Mutations in a minibinder against a rubrerythrin diiron-binding protein

The target is a rubrerythrin diiron-binding domain-containing protein from Thermococcaceae.

Target sequence: MEVTEKEIFEIAVNSEIRAKEAYEKLASMTKSDIIRDELLFLAKEEDKHREIIEKMAERFAAEGGESKKIEMEVMGEFKVIAEKMAEAIKKPDINLDEIYEIAMQAELVSEKLYKELAKYASNEKTKLLLEMLADMERNHYNILKKQYDYIMRYPELYKEELYDQLMKDINFNF

Starting binder, the first template: MSDEVFEKMVEELRQAARDNDLERAKEIARSYLEQGYTPTPEQLEELWERIKGETDPTFLLEVMFILLEDDDDN

Here is the predicted structure of the unmutated complex.
Amino acid sequence: MEVTEKEIFEIAVNSEIRAKEAYEKLASMTKSDIIRDELLFLAKEEDKHREIIEKMAERFAAEGGESKKIEMEVMGEFKVIAEKMAEAIKKPDINLDEIYEIAMQAELVSEKLYKELAKYASNEKTKLLLEMLADMERNHYNILKKQYDYIMRYPELYKEELYDQLMKDINFNF
Amino acid sequence: MSDEVFEKMVEELRQAARDNDLERAKEIARSYLEQGYTPTPEQLEELWERIKGETDPTFLLEVMFILLEDDDDN
Repeated sequence: MEVTEKEIFEIAVNSEIRAKEAYEKLASMTKSDIIRDELLFLAKEEDKHREIIEKMAERFAAEGGESKKIEMEVMGEFKVIAEKMAEAIKKPDINLDEIYEIAMQAELVSEKLYKELAKYASNEKTKLLLEMLADMERNHYNILKKQYDYIMRYPELYKEELYDQLMKDINFNF
Repeated sequence: MSDEVFEKMVEELRQAARDNDLERAKEIARSYLEQGYTPTPEQLEELWERIKGETDPTFLLEVMFILLEDDDDN
């Protein structure tokens, strides 16, 4: 797929907006204070990513930015997951595990996107920012994966709002 | 910036992170830049790698953005 850097920045901005919305929806669906607080923190981080990307895009335009043909395998994956995320956010009856799986996939694709953008960055500062964003998206995946794995391992305790107590018990058993 | 100055800045930023004081961390970054101490890309990468596991990543990202933006005037 061939896209300009300007188009990629626009796509990345929209991705961060949808990620924030997904985390806010996940936070509204959980009864765990620990999980809710962590998801709301992720939503705030995605909003910061959006702000940084918008500033990078403005800097690119101010520098007389070049349109480049960037072939990115990840763009196909990104378009598929972005559509799934948009539909999931709007579904009133989506299962918790379904939106977790979509969110985890979205974070891995976002990491790939930022790594690919970094390869085509025209200056070292932009490259470093994109690599740092990729690191943060991987961290978001790890947080979601941990939450999801606990939910799947202890589904009855989660349904009975005992997740927070279980987390305390696991830490004491180390 | 020299390795000695860089290490001093890193320790000041680490202390601000321990105190969860983002505004102080931003002021530290701006102060070093105002004094003419511009970190190299290698120093910025080292700062990120050394601290990202010790503090809130968003805290660090906002500080890094300040250190990266001011280079346009040089």

Every structure and binding outcome here comes from prediction, not measurement.

1. Q: Assume L61K and E62Y are introduced in the binder's helix 4. Is binding predicted to drop?
A: Yes, it is predicted to drop. In the template, Leu61 rests against the target's Ile52, Met132 and Met136, and Glu62 forms a salt bridge with target Lys48. The candidate cannot be placed reliably on the target. Burying a charge and removing the bridge could each hurt, but their effects cannot be separated.

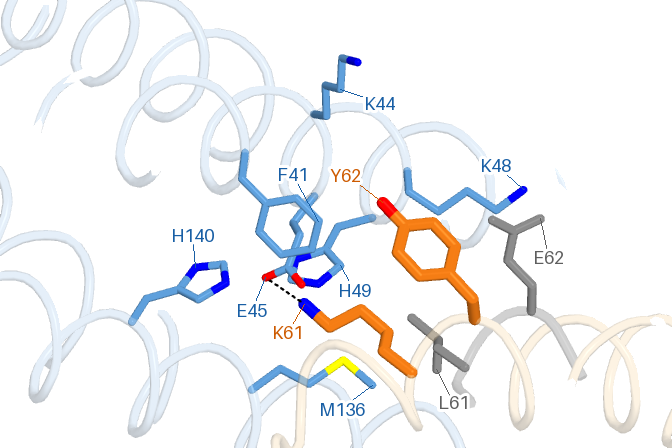
L61K and E62Y, with old side chains gray, new ones orange and target residues blue, including Glu45, Lys48, His49 and Met136. Here and below, any dashes link polar atoms that lie close in one sampled model; the text counts only contacts that most of the models share.

2. Q: After the P41I and D70S mutations, does binding go down?
A: No, predicted binding rises greatly, and this candidate becomes the template. In helix 3, Pro41 touches target Glu124, while Ile41 also reaches Lys125. Binder loop residue 70 only grazes target Lys125 in either form. Added packing or the removal of a helix proline may help, though neither mutation is tested alone.

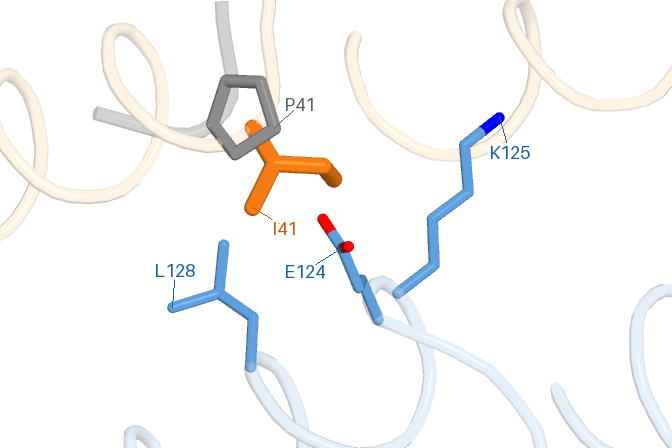
P41I beside target Glu124, Lys125 and Leu128.

3. Q: What is the expected outcome of W48L relative to the template?
A: Binding is likely to be severely impaired. Trp48, in helix 3, lies against target Met132 and Met136 and hydrogen-bonds to Asp135. Leucine, smaller and without a side-chain donor, keeps only Met132. The salt bridge from binder Lys52 to target Asp135 also disappears, suggesting that the tryptophan steadies its neighbors.

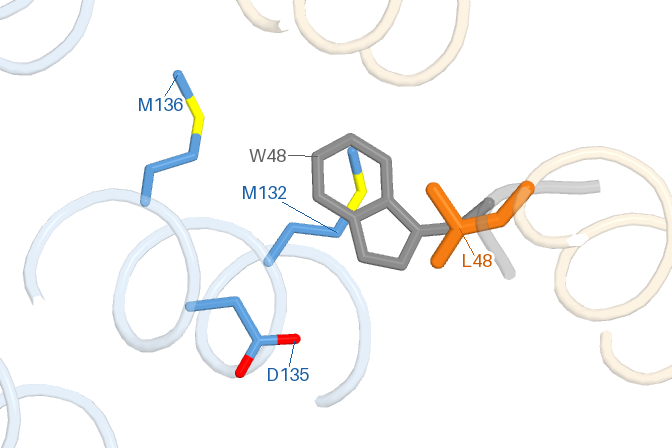
W48L with target Met132, Asp135 and Met136.

4. Q: Where does the D71S candidate land relative to the template?
A: On par in predicted binding, so the template stays. The binder's loop residue Asp71 only brushes target Lys125, and serine makes no lasting contact, so there seems to be little to lose.

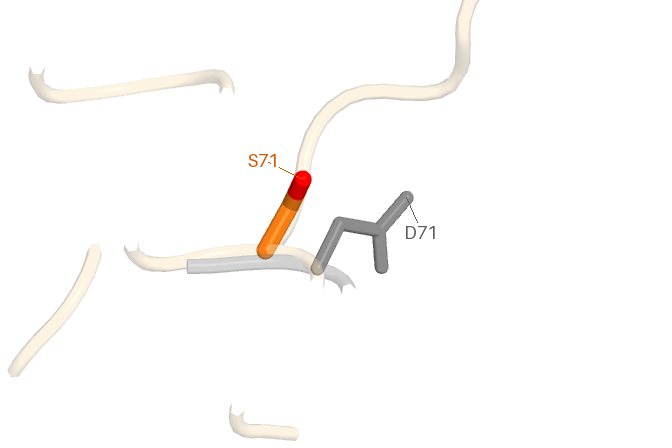
D71S, with the old binder laid onto the new pose and no target residue near enough to draw.

5. Q: Briefly: D56F and binding?
A: Little predicted effect, and the mutation is not kept. Binder Asp56, in a loop, touches target Phe41 but sits near the like-charged Glu45. Phenylalanine removes that charge and leans on target Phe174 instead, apparently an even trade.

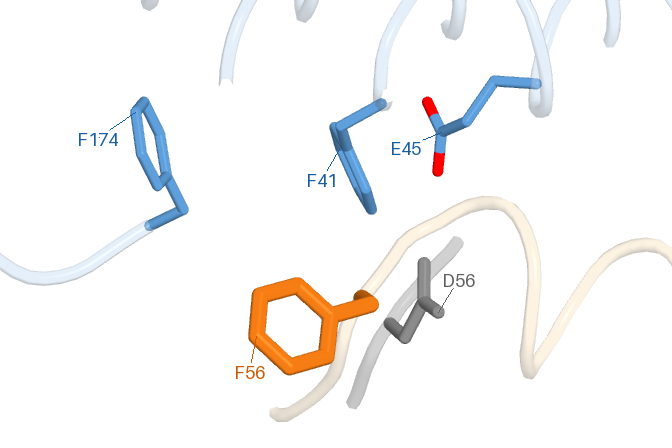
D56F with target Phe41, Glu45 and Phe174.

6. Q: Assume D56Y is introduced. Is binding predicted to drop?
A: No, it is predicted to stay level, and the template is unchanged. Tyrosine exchanges the aspartate's contact with target Phe41 for a hydrogen bond to the backbone of target Phe172. Again, removing the negative charge brings no clear gain.

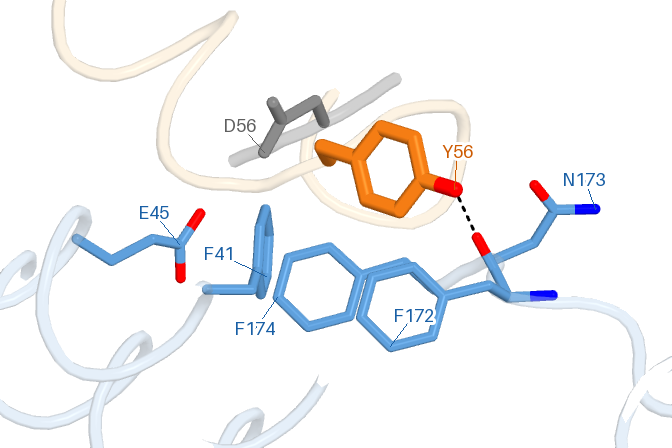
D56Y with target Phe41, Glu45, Phe172, Asn173 and Phe174.

7. Q: After the D56T mutation, does binding go down?
A: Yes, predicted binding goes down. Threonine also removes the charge, but it gives up target Phe41 without finding another partner. Since aspartate, phenylalanine and tyrosine each touch the target, keeping some contact may matter more here than relieving repulsion.

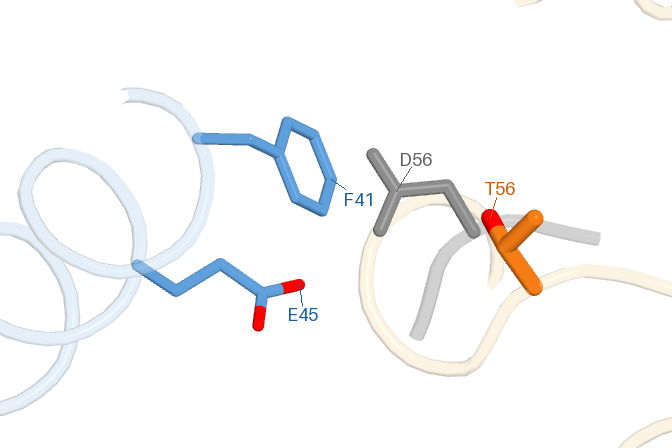
D56T with target Phe41 and Glu45.

8. Q: What outcome is expected for W48Y together with K52E?
A: Binding is likely much weaker than the template's. Tyr48 preserves the contact with target Met132 and the hydrogen bond to Asp135, but misses Met136. One turn along helix 3, Glu52 replaces the lysine's salt bridge to target Asp135 with a like charge. Either mutation, or both, could be responsible.

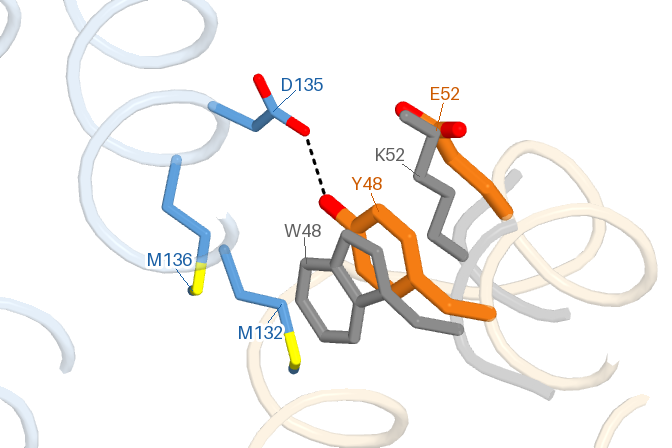
W48Y and K52E with target Met132, Asp135 and Met136.

9. Q: Where does the E45R candidate land relative to the template?
A: Above it in predicted binding, making it the new template. The binder's Glu45, in helix 3, touches target Leu128 but lies close to the negative Glu131. Arginine keeps that packing and forms salt bridges with target Glu124 and Glu131. Turning repulsion into attraction probably explains the gain.

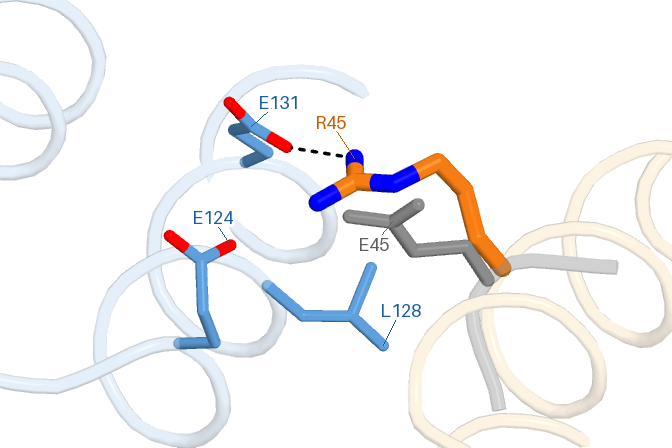
E45R with target Glu124, Leu128 and Glu131.

10. Q: Briefly: I41E and binding?
A: A large predicted loss. Ile41 contacts target Glu124 and Lys125, whereas glutamate keeps only Glu124. Binder Leu68 also loses its backbone hydrogen bond to target Lys125. An acid beside the target's own glutamate may unsettle this end of the interface.

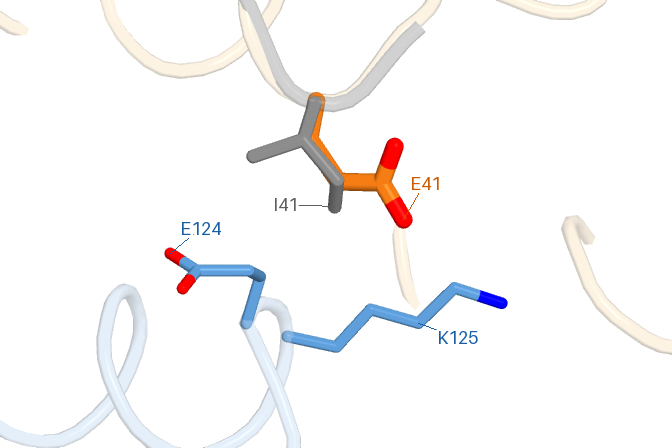
I41E with target Glu124 and Lys125.

11. Q: Assume T58M is introduced. Is binding predicted to drop?
A: No, it is predicted to rise, and the mutation joins the template. Thr58, in helix 4, touches target Glu45 and Lys48 and hydrogen-bonds to that glutamate. Methionine gives up the bond, keeps both contacts and extends to target His49 and Met136. The longer nonpolar side chain seems to more than repay the loss.

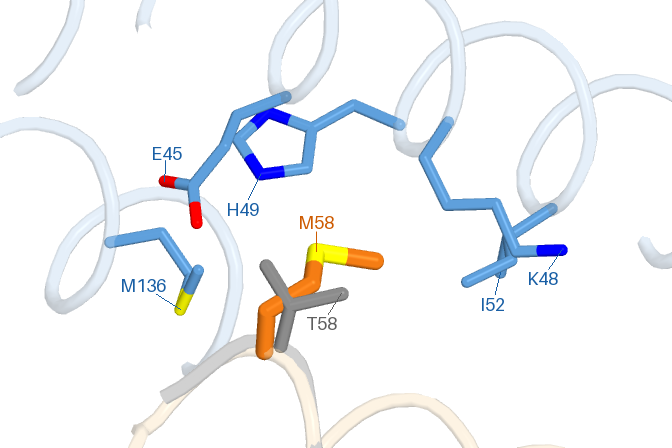
T58M with target Glu45, Lys48, His49, Ile52 and Met136.

12. Q: What is the expected outcome of W48L on this newer template?
A: Binding is again likely to be severely impaired. Leucine retains target Met132 but loses Met136 and the hydrogen bond to Asp135. The binder's Arg45 and Met58 apparently cannot make up for the missing indole ring.

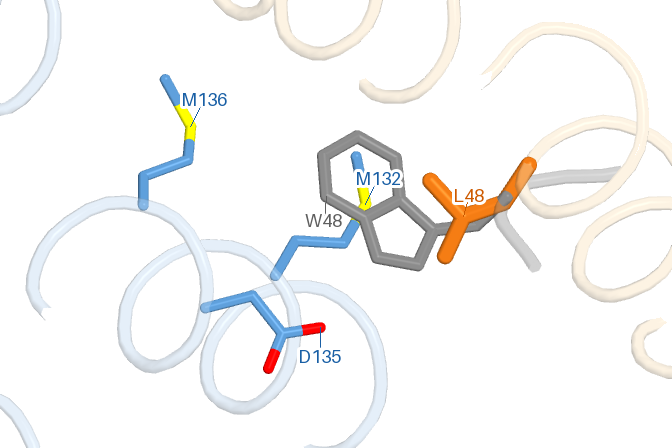
W48L beside target Met132, Asp135 and Met136.

13. Q: Where does the S70Y candidate land relative to the template?
A: About level in predicted binding, so Ser70 stays. Serine hardly meets target Lys125, while Tyr70 makes a backbone hydrogen bond to it. Such a bond in a loop may add little, because water competes for the same groups.

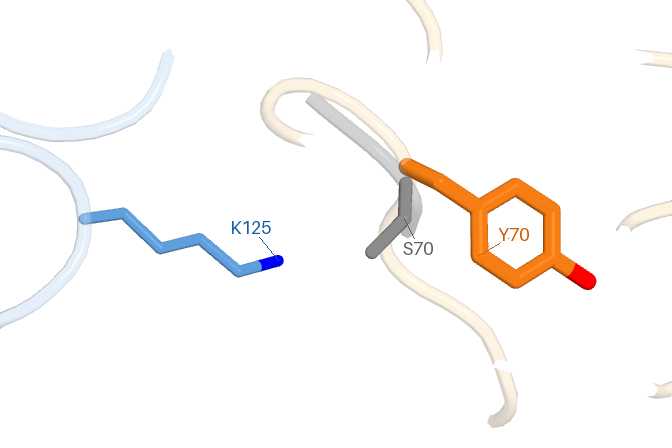
S70Y with target Lys125.

14. Q: Briefly: F65V and binding?
A: A predicted improvement, carried into the template. Phe65, in helix 4, contacts target Ile52, Lys55 and Met56, and valine keeps only Ile52. However, binder Glu69 gains a salt bridge with target Lys55, and binder Ile41 reaches target Leu128. The smaller side chain may let the surrounding residues settle more closely.

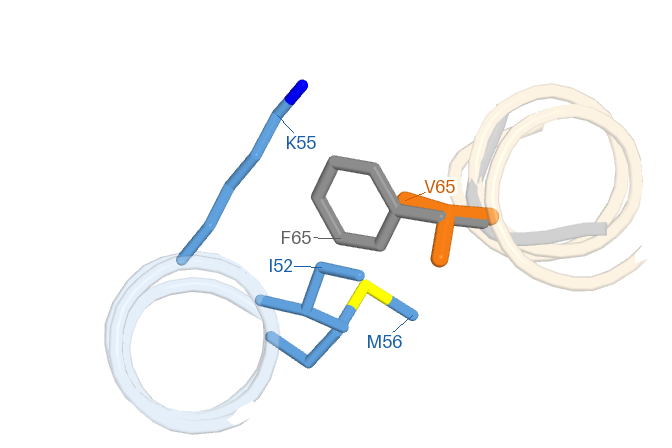
F65V with target Ile52, Lys55 and Met56.

15. Q: After the I41A mutation, does binding go down?
A: No, it is predicted to stay level, and the template keeps Ile41. Alanine only skims target Glu124, Lys125 and Leu128, which isoleucine presses against. Meanwhile, binder Glu69 reaches target Met56, and binder Ser70 gains a backbone hydrogen bond to target Arg59. These may compensate, or bulk at position 41 may matter little.

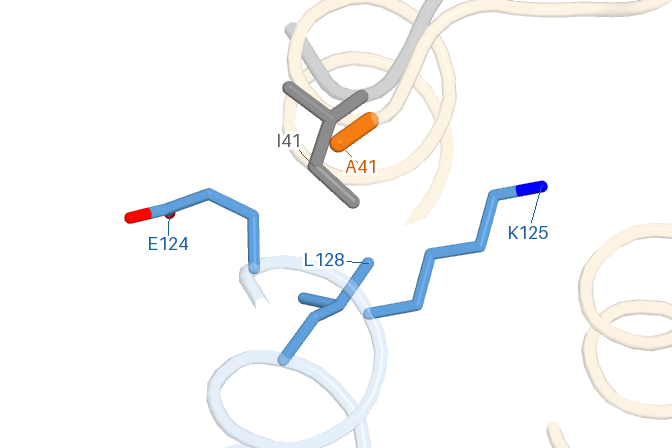
I41A with target Glu124, Lys125 and Leu128.

16. Q: What outcome is expected for L68E relative to the template?
A: Binding is likely far weaker. Leu68, in helix 4, sits against target Met56 and Lys125, with a backbone hydrogen bond to the lysine. Glutamate touches target Lys125 and Leu129 but loses Met56 and that bond. Binder Glu62 also loses its salt bridge to target Lys48, and binder Glu69 its backbone hydrogen bond to target Arg59. A charge in this nonpolar spot plausibly shifts the helix.

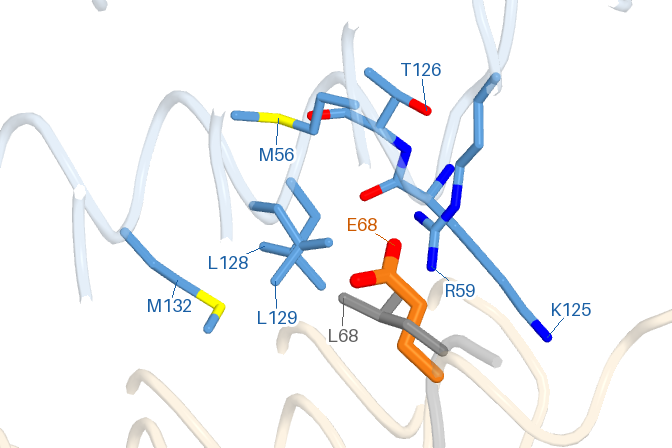
L68E with target residues including Met56, Arg59, Lys125 and Leu129.

The best design is candidate 14, which carries P41I, E45R, T58M, F65V and D70S. Its interface is modelled with confidence, and it is predicted to bind far better than the starting binder.

Final sequence: MSDEVFEKMVEELRQAARDNDLERAKEIARSYLEQGYTPTIEQLRELWERIKGETDPMFLLEVMVILLESDDDN

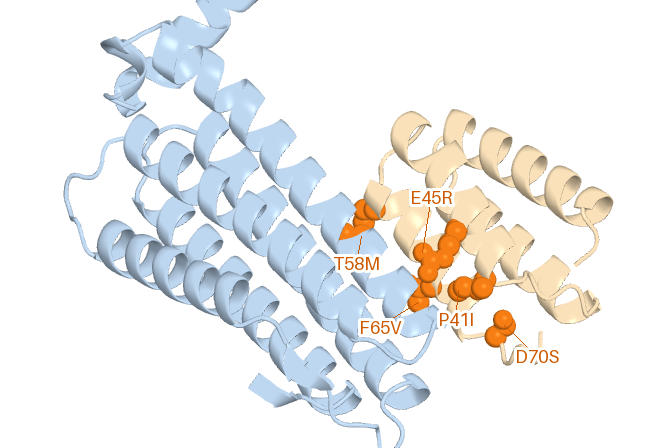
The final complex, with the target pale blue, the binder pale orange and side chains that differ from the start as orange spheres.

Q: What does this target want from a binder?
A: The predictions favor a nonpolar core against the target's Ile52, Met56, Met132 and Met136. The binder supplies it through Trp48, which also hydrogen-bonds to target Asp135, a long Met58, a compact Val65, Leu68 and probably Leu61. Around that core they favor complementary charges: Arg45 facing target Glu124 and Glu131 and, judging only from paired mutations, Lys52 facing target Asp135 and Glu62 facing target Lys48.

Binder position 41 accepts isoleucine or alanine, position 56 accepts aspartate, phenylalanine or tyrosine, and the single mutations at 70 and 71 change little. The predictions disfavor leucine at 48, glutamate at 41 or 68, threonine at 56, and the pairs L61K with E62Y and W48Y with K52E.